User: The target is an NB-ARC domain-containing protein from Oryza meridionalis, possibly one domain of it.
Target sequence: MPLHSLRSLHLGYCGSIPQLPERLGGLTALTEPSIWNCGGIKFLPESIQQLTNLLILDIAACPELKLWCTADENVMKLAHIKRKLSIRA
Starting nanobody, numbered sequentially along the chain: EVQLVESGGGVVQPGGSLRLSCAASGSDFSINALAWYRQAPGKQRELVALITSGGRIKSADSVKGRFTISRVNAKDTVYLQMNSLRPEDTALYYCYMYDPGTDPINSYWGQGTLVTVSS

In silico complex, binder last:
Amino acid sequence: MPLHSLRSLHLGYCGSIPQLPERLGGLTALTEPSIWNCGGIKFLPESIQQLTNLLILDIAACPELKLWCTADENVMKLAHIKRKLSIRA
Amino acid sequence: EVQLVESGGGVVQPGGSLRLSCAASGSDFSINALAWYRQAPGKQRELVALITSGGRIKSADSVKGRFTISRVNAKDTVYLQMNSLRPEDTALYYCYMYDPGTDPINSYWGQGTLVTVSS
């Protein structure tokens, strides 16, 4: 049960990982995830919308993911984040 | 230097209508997504409605059919038309802007405008 109580998740140096799993949406206590230097990740899973406790999303050194965050249909998937977005390439 | 200034809040009877306005400055409004959030006393802030730069709209289920978000890019302004207001709509309503044109991509909040629905 410890994963369902995680409030923070920090992913770094994940260059060979092509995507985050849909089961990410099961981390319902998550409030402040960060993703750093994961150049192979091109999108967030649809289940990100299930993480309704998110306060902050911090993404850095992820140019493909930043590009994904600029498209209209994907902006809508981040509308539940309550306090701050910081997304950089 | 981004500023969001809300107006249009007030006191209204159940069943009444209000129109909220939010004037933006300090960024390129036409590429931004705009939204309204609300926060009732003792509750978490929640999304009411969002409109993207391309005109796609997302609204909370609790307000569908009653609230309409719109934007006028020439005025740098986003609106929320609130009809058929209910006491549970009482909240501080915040303007929100998502600016994908900066690095980092940033989000911004207004100060809020109070809506009170009371009999």
Structures and binding effects here are all computed from models, and none has been tested at the bench. The first trial is p.Ser107Phe, in CDR3. Should it be considered a gain-of-binding variant in these predictions?

Expert: In the starting design, the Ser107 side chain hydrogen-bonds to the backbone of target Leu85. Yes, the mutation is predicted to gain binding, by a plain margin, and it becomes the current lead. Phe107 gives up that hydrogen bond but lies against target Ile81, Lys82, Arg83, Lys84 and Leu85. A large aromatic surface in place of a small polar one is the likely reason.

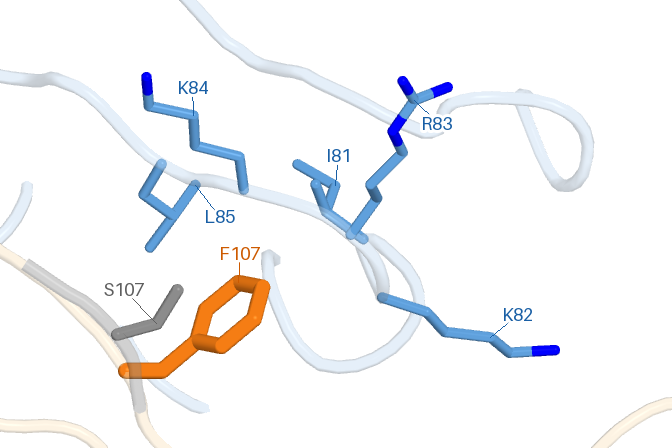
Close-up of p.Ser107Phe, with the old side chain in gray, the new one in orange and target residues Ile81, Lys82, Arg83, Lys84 and Leu85 in blue. The close-ups each come from a single predicted structure, whose polar contacts are dashed; the description keeps to bonds found in a majority of the models.

User: Next is p.Asn106Gln, one residue earlier in CDR3. Is it true, as my colleague thinks, that this variant is predicted to bind the target more poorly than the current lead?

Expert: Asn106 makes only slight contact with target Leu85. No, the glutamine variant is predicted to bind more strongly, again by a plain margin, and it is carried forward as the current lead. Yet Gln106 touches Leu85 just as lightly, and a backbone hydrogen bond from binder Ser53 to target Asp72 disappears. The contacts don't explain the gain.

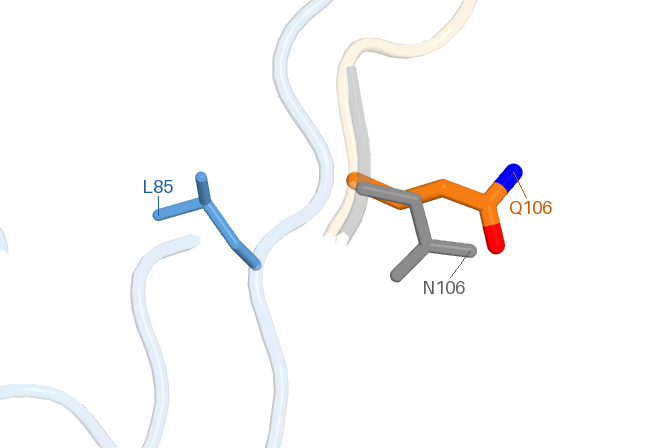
Close-up of p.Asn106Gln beside target Leu85.

User: Now p.Pro104Ile, also in CDR3. Does the binder become less sticky toward the target in the models?

Expert: Pro104 rests against target Ser86, Ile87 and Arg88. Yes, it is predicted to be much less sticky, so the current lead stays. With Ile104 the model settles on no dependable placement, which leaves no new contacts to read. Isoleucine is nonpolar too, so greasiness alone doesn't seem to be enough here; proline's rigid ring may matter.

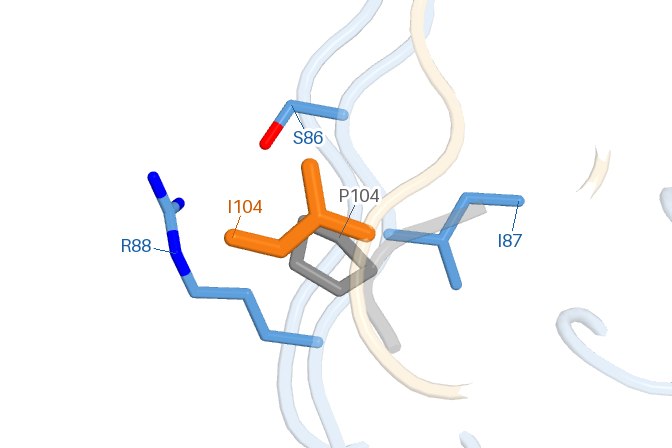
Close-up of p.Pro104Ile near target Ser86, Ile87 and Arg88.

User: The next trial pairs p.Ala33Asn in CDR1 with p.Arg56Gly in CDR2. Should the pair be considered a gain-of-binding variant, going by the predictions?

Expert: Ala33 makes marginal contact with target Val75, while Arg56 lies along target Met76. No, the pair is predicted to lose binding heavily, and the current lead is unchanged. The variant has no reliable modelled pose. Asparagine adds polarity beside a valine, and glycine removes the whole arginine side chain. Either could contribute, but this trial can't separate them.

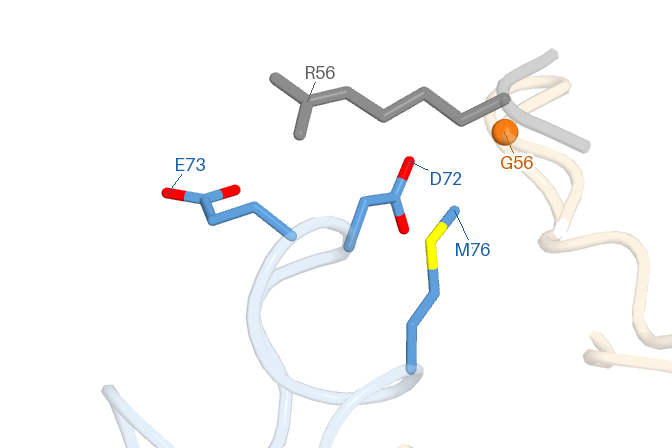
Close-up of p.Arg56Gly, with target Asp72, Glu73 and Met76.

User: In CDR2, p.Ser53Arg puts a positive charge near an acidic target residue. My colleague expects it to bind more poorly than the current lead. Do the predictions agree?

Expert: Ser53 uses its side chain to hydrogen-bond with target Asp72. Yes, they agree with your colleague: binding is predicted to be far weaker, and the lead stays put. Arg53 keeps only a backbone hydrogen bond to Asp72, and no salt bridge appears. Elsewhere, the binder loses Arg45's backbone hydrogen bond to target Lys82, Leu50's contact with target Met76 and Pro104's contact with target Ile87. The bulk of arginine is probably a poor fit at this position.

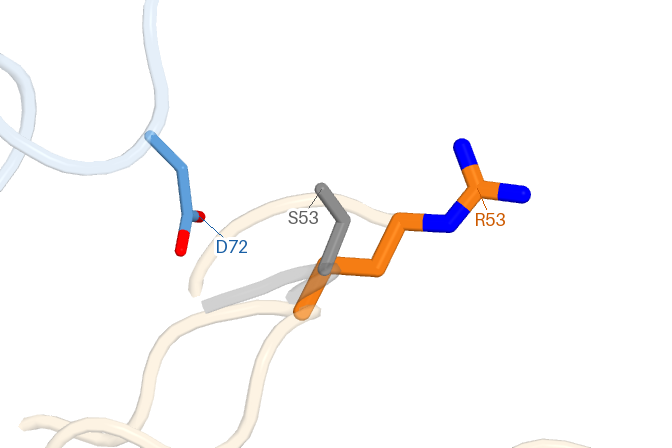
Close-up of p.Ser53Arg at target Asp72.

User: What about p.Ser53Tyr together with p.Arg56Ile, both in CDR2? Is the binder predicted to become less sticky?

Expert: In the current lead, the Ser53 side chain hydrogen-bonds with target Asp72, and Arg56 packs against target Met76. Yes, much less sticky, by prediction, and neither mutation is kept. The models offer no trustworthy position for the new side chains. Tyrosine is far larger than serine, which may be the trouble, but on this evidence alone the isoleucine could share the blame.

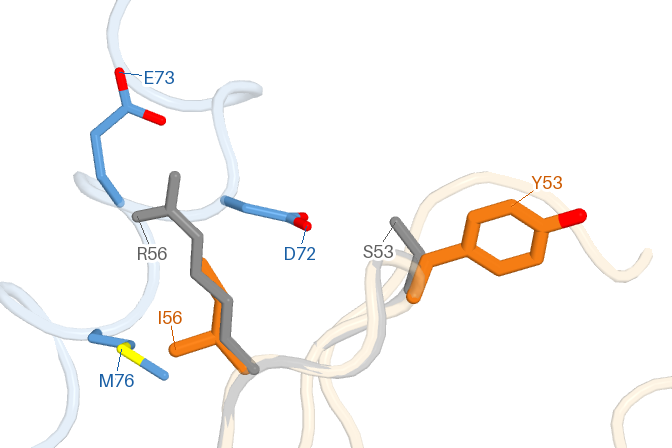
Close-up of p.Ser53Tyr and p.Arg56Ile, laid onto the earlier design's pose, with target Asp72, Glu73 and Met76.

User: Then p.Ser53Leu, by itself. Should it be considered a gain-of-binding variant in the models?

Expert: The residue being replaced is the same serine, hydrogen-bonded to target Asp72. No, a large loss of binding is predicted, and the current lead remains. Leu53 has no well-defined modelled placement. Its side chain is bulkier than serine's and can't form a hydrogen bond, so it likely leaves the acidic Asp72 without its polar partner.

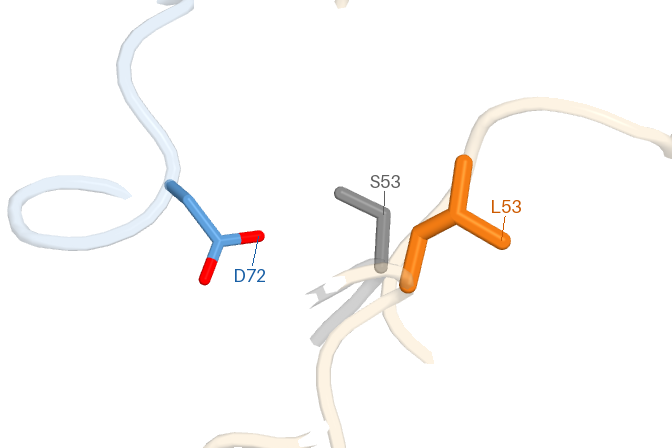
Close-up of p.Ser53Leu near target Asp72.

User: The next trial joins p.Thr52Tyr in CDR2 with p.Ile105Lys in CDR3. Would my colleague be right to expect weaker predicted binding than the current lead?

Expert: Thr52 hydrogen-bonds with target Asp72 and also packs on it and on Met76. Ile105 packs on target Lys66, Cys69 and Ile87, and shares a backbone-to-backbone hydrogen bond with Ile87. Yes, your colleague's view holds: predicted binding drops sharply, and the lead is kept. No convincing pose emerges. Lys105 would bring a positive charge close to the target's own Lys66, a plausible cause, though the larger Tyr52 was never separated from it.

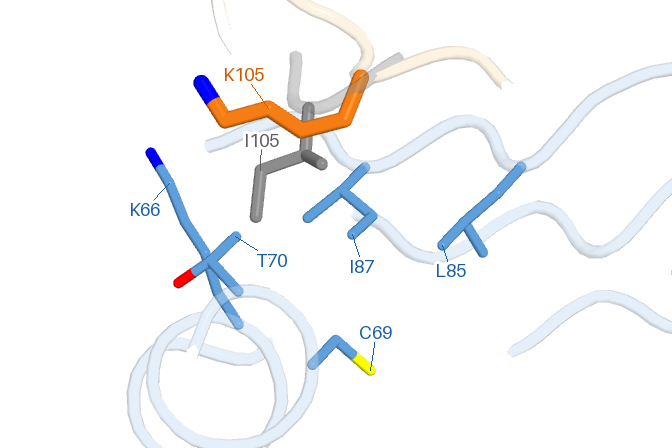
Close-up of p.Ile105Lys, with target Lys66, Cys69, Thr70, Leu85 and Ile87.

User: Back in CDR3, p.Thr102Pro comes with p.Pro104Tyr. Do the predictions make the binder less sticky?

Expert: Thr102 only brushes target Lys66, whereas Pro104 packs on target Ser86, Ile87 and Arg88. Yes, far less sticky, according to the models, so both mutations are dropped. The variant's placement is too uncertain to interpret. Losing Pro104 is a reasonable suspect, since isoleucine there also fared badly, but the new proline at 102 may contribute.

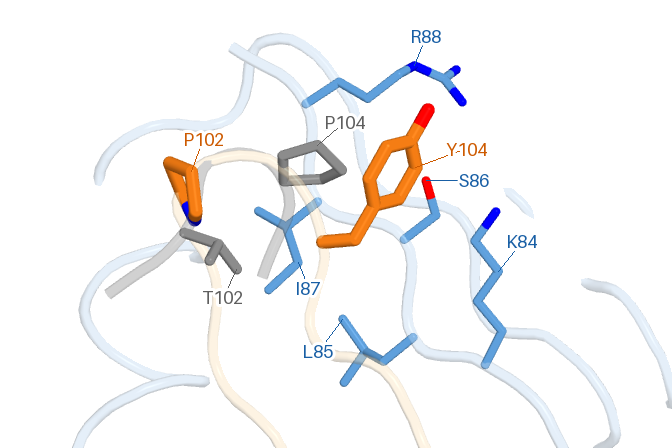
Close-up of p.Thr102Pro and p.Pro104Tyr, with target Lys84, Leu85, Ser86, Ile87 and Arg88.

User: Now p.Arg56Ile alone, in CDR2. Should it be considered a gain-of-binding variant, as predicted?

Expert: Arg56 packs on target Met76 in the current lead. No, binding is predicted to be neutral, and the lead keeps its arginine. Ile56 packs on Met76 as well, so a nonpolar side chain seems able to take over that contact. This also shifts suspicion in the earlier Ser53Tyr and Arg56Ile pair toward the tyrosine.

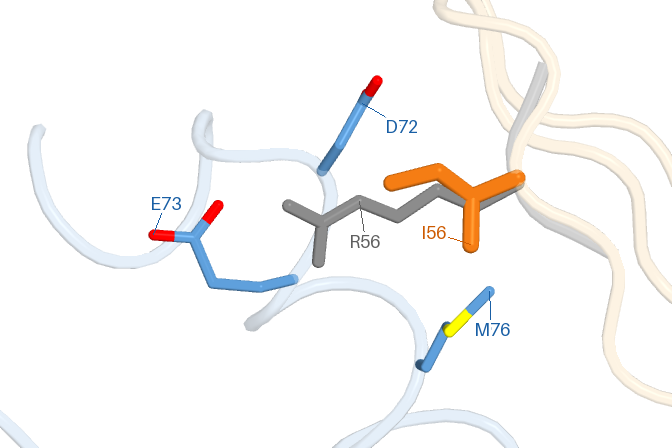
Close-up of p.Arg56Ile, with target Asp72, Glu73 and Met76.

User: Next door in CDR2 is p.Gly54Ser. Is my colleague correct that it should bind more poorly than the current lead in the predictions?

Expert: Gly54 offers a backbone hydrogen bond to target Asp72. No, predicted binding is comparable, and the current lead carries on without the mutation. Ser54 keeps the backbone hydrogen bond and adds one from its side chain to the same aspartate. Asp72 already has several polar partners in the binder, so one more may add little.

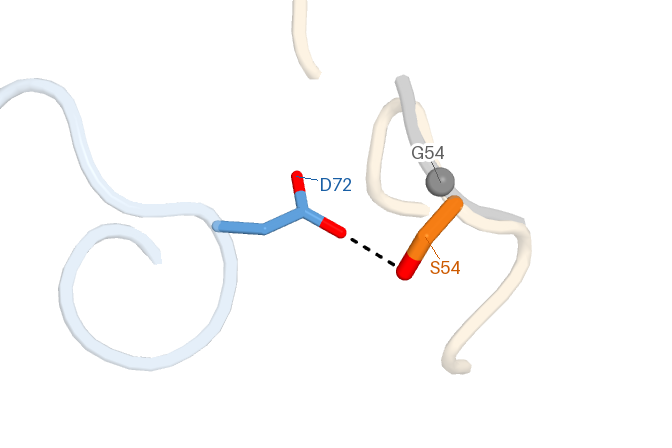
Close-up of p.Gly54Ser at target Asp72.

User: Another CDR3 pair: p.Pro104Ser with p.Gln106Asp. Does the modelled binder lose stickiness?

Expert: Pro104 packs on target Ser86, Ile87 and Arg88, and Gln106 grazes target Leu85. Yes, it is predicted to lose a great deal, and the current lead stands. The model gives no firm position for either new side chain. Serine is smaller and more polar than proline, and aspartate adds a negative charge at 106; this pair doesn't show which matters more.

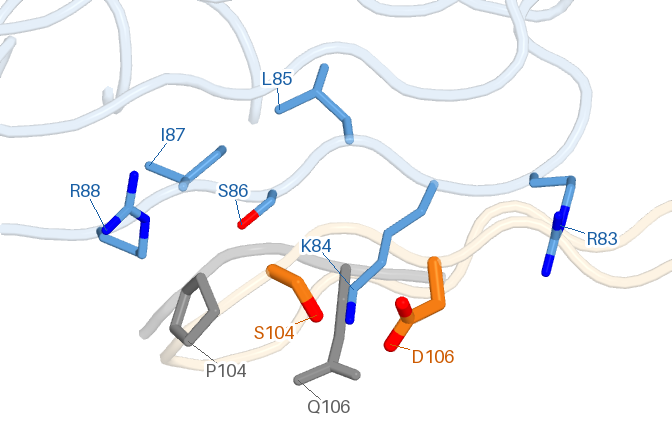
Close-up of p.Pro104Ser and p.Gln106Asp, with target Arg83, Lys84, Leu85, Ser86, Ile87 and Arg88.

User: At the CDR3 position changed first, p.Phe107Tyr adds just a hydroxyl group. Should it be considered a gain-of-binding variant by prediction?

Expert: Phe107 packs across target Ile81, Lys82, Arg83, Lys84 and Leu85. No, it is predicted to lose binding, and by a large margin, so phenylalanine stays in the lead. Tyr107 hydrogen-bonds to the backbone of target Arg83 and Leu85, but packs only on Lys84 and Leu85. Pro104 also loses its contacts with target Ser86 and Ile87. The polar hydroxyl probably suits this surface less well, although new contacts elsewhere, such as Gln44 hydrogen-bonding with target Lys82, make the size of the drop hard to explain.

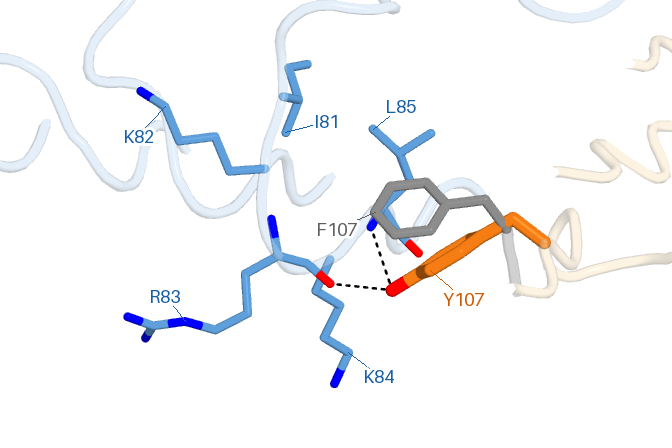
Close-up of p.Phe107Tyr, with target Ile81, Lys82, Arg83, Lys84 and Leu85.

User: The next trial combines p.Thr102Ser and p.Asp103Glu in CDR3. My colleague thinks it binds more poorly than the current lead. What do the predictions say?

Expert: Thr102 has a faint contact with target Lys66, and Asp103 forms a salt bridge with that same lysine. They say otherwise: binding is predicted to be plainly stronger, and both mutations enter the current lead. Glu103 keeps the salt bridge, packs on target Arg88 and hydrogen-bonds to the backbone of target Ala89, while Ser102 has no lasting contact. Glutamate has the same charge on a longer side chain, which may explain the extra reach, but the two mutations were not tested apart.

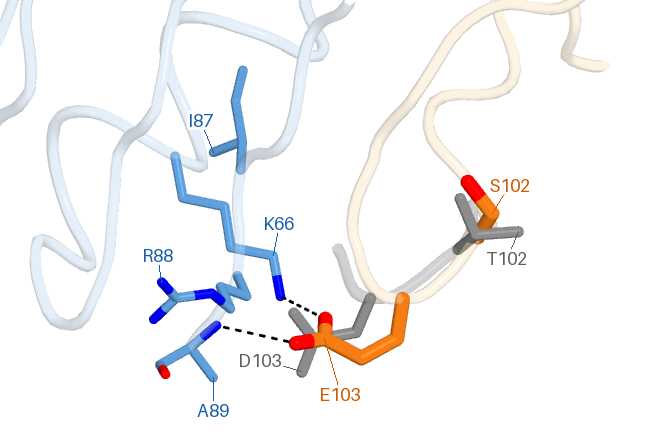
Close-up of p.Thr102Ser and p.Asp103Glu, with target Lys66, Ile87, Arg88 and Ala89.

User: With that new lead as the background, p.Pro104Ile comes up again. Is the binder now predicted to be less sticky?

Expert: Pro104 here packs on target Ser86 and Arg88. Yes, much less sticky in the predictions, and the current lead is retained. Once more, Ile104 brings no dependable pose. The result matches the earlier background, so isoleucine seems a poor substitute for proline whichever residues sit at 102 and 103.

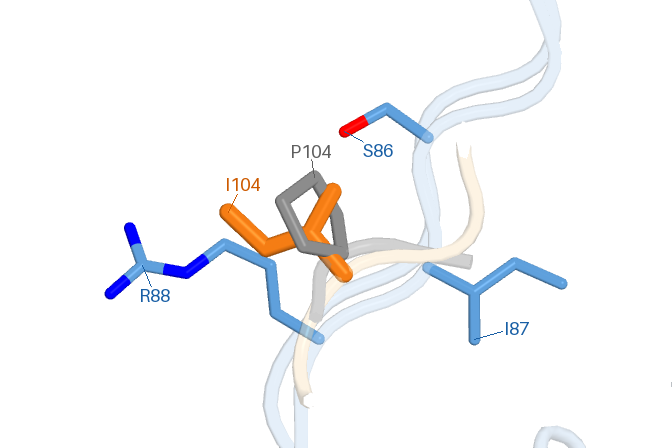
Close-up of p.Pro104Ile in the newer lead, with target Ser86, Ile87 and Arg88.

User: And p.Pro104Ser, this time without a partner? Should it be considered a gain-of-binding variant in the models?

Expert: The starting contacts are again those of Pro104 with target Ser86 and Arg88. No, a large predicted loss follows, and proline remains in the lead. The modelled interface is no longer well defined. Serine lacks both proline's ring and its nonpolar surface. Its failure alone suggests that it could account for the earlier loss alongside Gln106Asp, leaving the effect of Asp106 unknown.

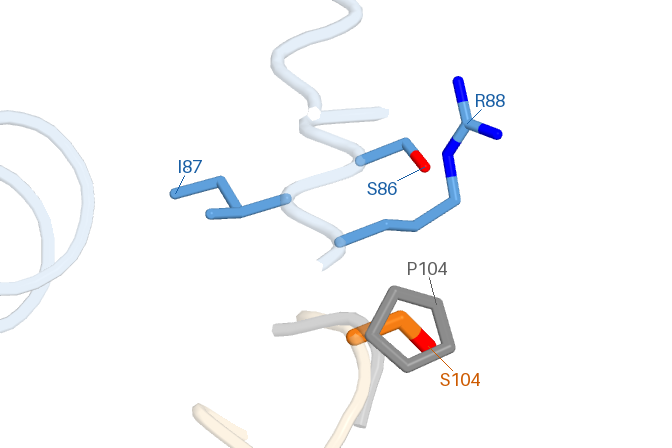
Close-up of p.Pro104Ser, with target Ser86, Ile87 and Arg88.

User: p.Gly54Ser also returns on this lead. Is it predicted to bind more poorly, as my colleague supposes?

Expert: Gly54 still makes its backbone hydrogen bond to target Asp72. No, the two are predicted to bind comparably, and the lead keeps glycine. Ser54 again bonds to Asp72 through both backbone and side chain, and Ser53 gains a backbone hydrogen bond to it. As before, extra polar contacts with this one aspartate seem to bring no clear benefit.

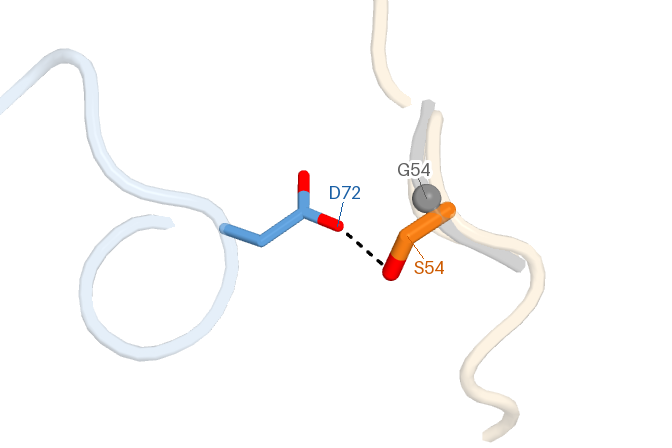
Close-up of p.Gly54Ser in the newer lead, at target Asp72.

User: Now p.Phe107Arg in CDR3. In the predictions, does the binder become less sticky toward the target?

Expert: Phe107 still covers target Ile81, Lys82, Arg83, Lys84 and Leu85. Yes, it is predicted to become far less sticky, and the current lead is unchanged. No steady pose is found for Arg107. A positive charge facing Lys82, Arg83 and Lys84 likely meets repulsion, and the aromatic surface is gone too.

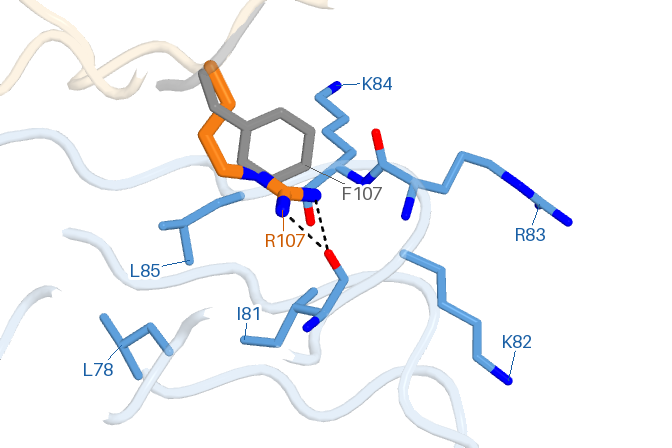
Close-up of p.Phe107Arg, with target Leu78, Ile81, Lys82, Arg83, Lys84 and Leu85.

User: Which design comes out best overall?

Expert: The current lead does, carrying p.Thr102Ser, p.Asp103Glu, p.Asn106Gln and p.Ser107Phe. It is predicted to bind far better than the starting nanobody.
Final sequence: EVQLVESGGGVVQPGGSLRLSCAASGSDFSINALAWYRQAPGKQRELVALITSGGRIKSADSVKGRFTISRVNAKDTVYLQMNSLRPEDTALYYCYMYDPGSEPIQFYWGQGTLVTVSS

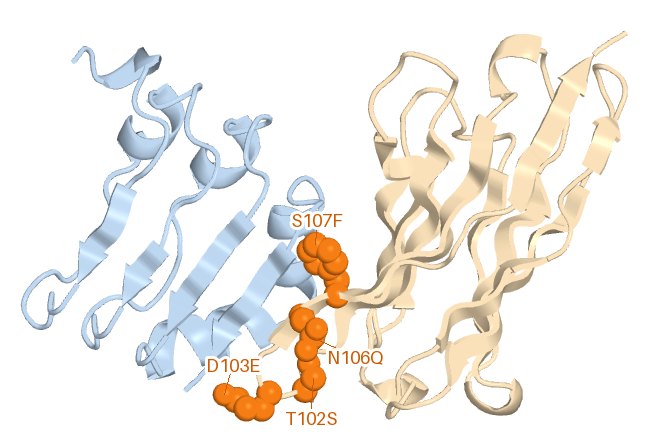
The whole final complex, with the target in pale blue, the binder in pale orange and the side chains that differ from the start as orange spheres.

User: So what does this target want from a binder?

Expert: The predictions favor a CDR3 that lies along target residues 81 to 89 and a CDR2 that holds Asp72.

At 107, they favor phenylalanine: a broad, nonpolar aromatic. Serine does less well, and tyrosine and arginine do much worse, so avoid polar or positively charged replacements there. At 104, keep proline; isoleucine and serine each fail alone, and tyrosine failed in a pair. At 103, an acidic side chain pairs with target Lys66. Glutamate looks better than aspartate, though it arrived together with Ser102. Glutamine is favored over asparagine at 106, for reasons the contacts don't reveal. Ile105 offers nonpolar contact beside Lys66 and Ile87; lysine there is a doubtful choice, tested only alongside Thr52Tyr.

In CDR2, position 53 calls for a small polar residue such as serine, since arginine and leucine each cost a great deal and tyrosine did so in a pair. Thr52 also bonds with Asp72, but its own importance is not isolated. Position 54 accepts glycine or serine. Position 56 is forgiving too: arginine forms a salt bridge with target Glu73 in the final model, yet isoleucine was equivalent in an earlier lead. Glycine there is unproven, having been tried only with Ala33Asn.

Tyr98, which contacts target Cys69, Val75 and Leu85, and the framework residues Tyr37, Arg45 and Trp109 also support the modelled interface. None of them was varied, so keeping them is the cautious choice rather than a tested lesson.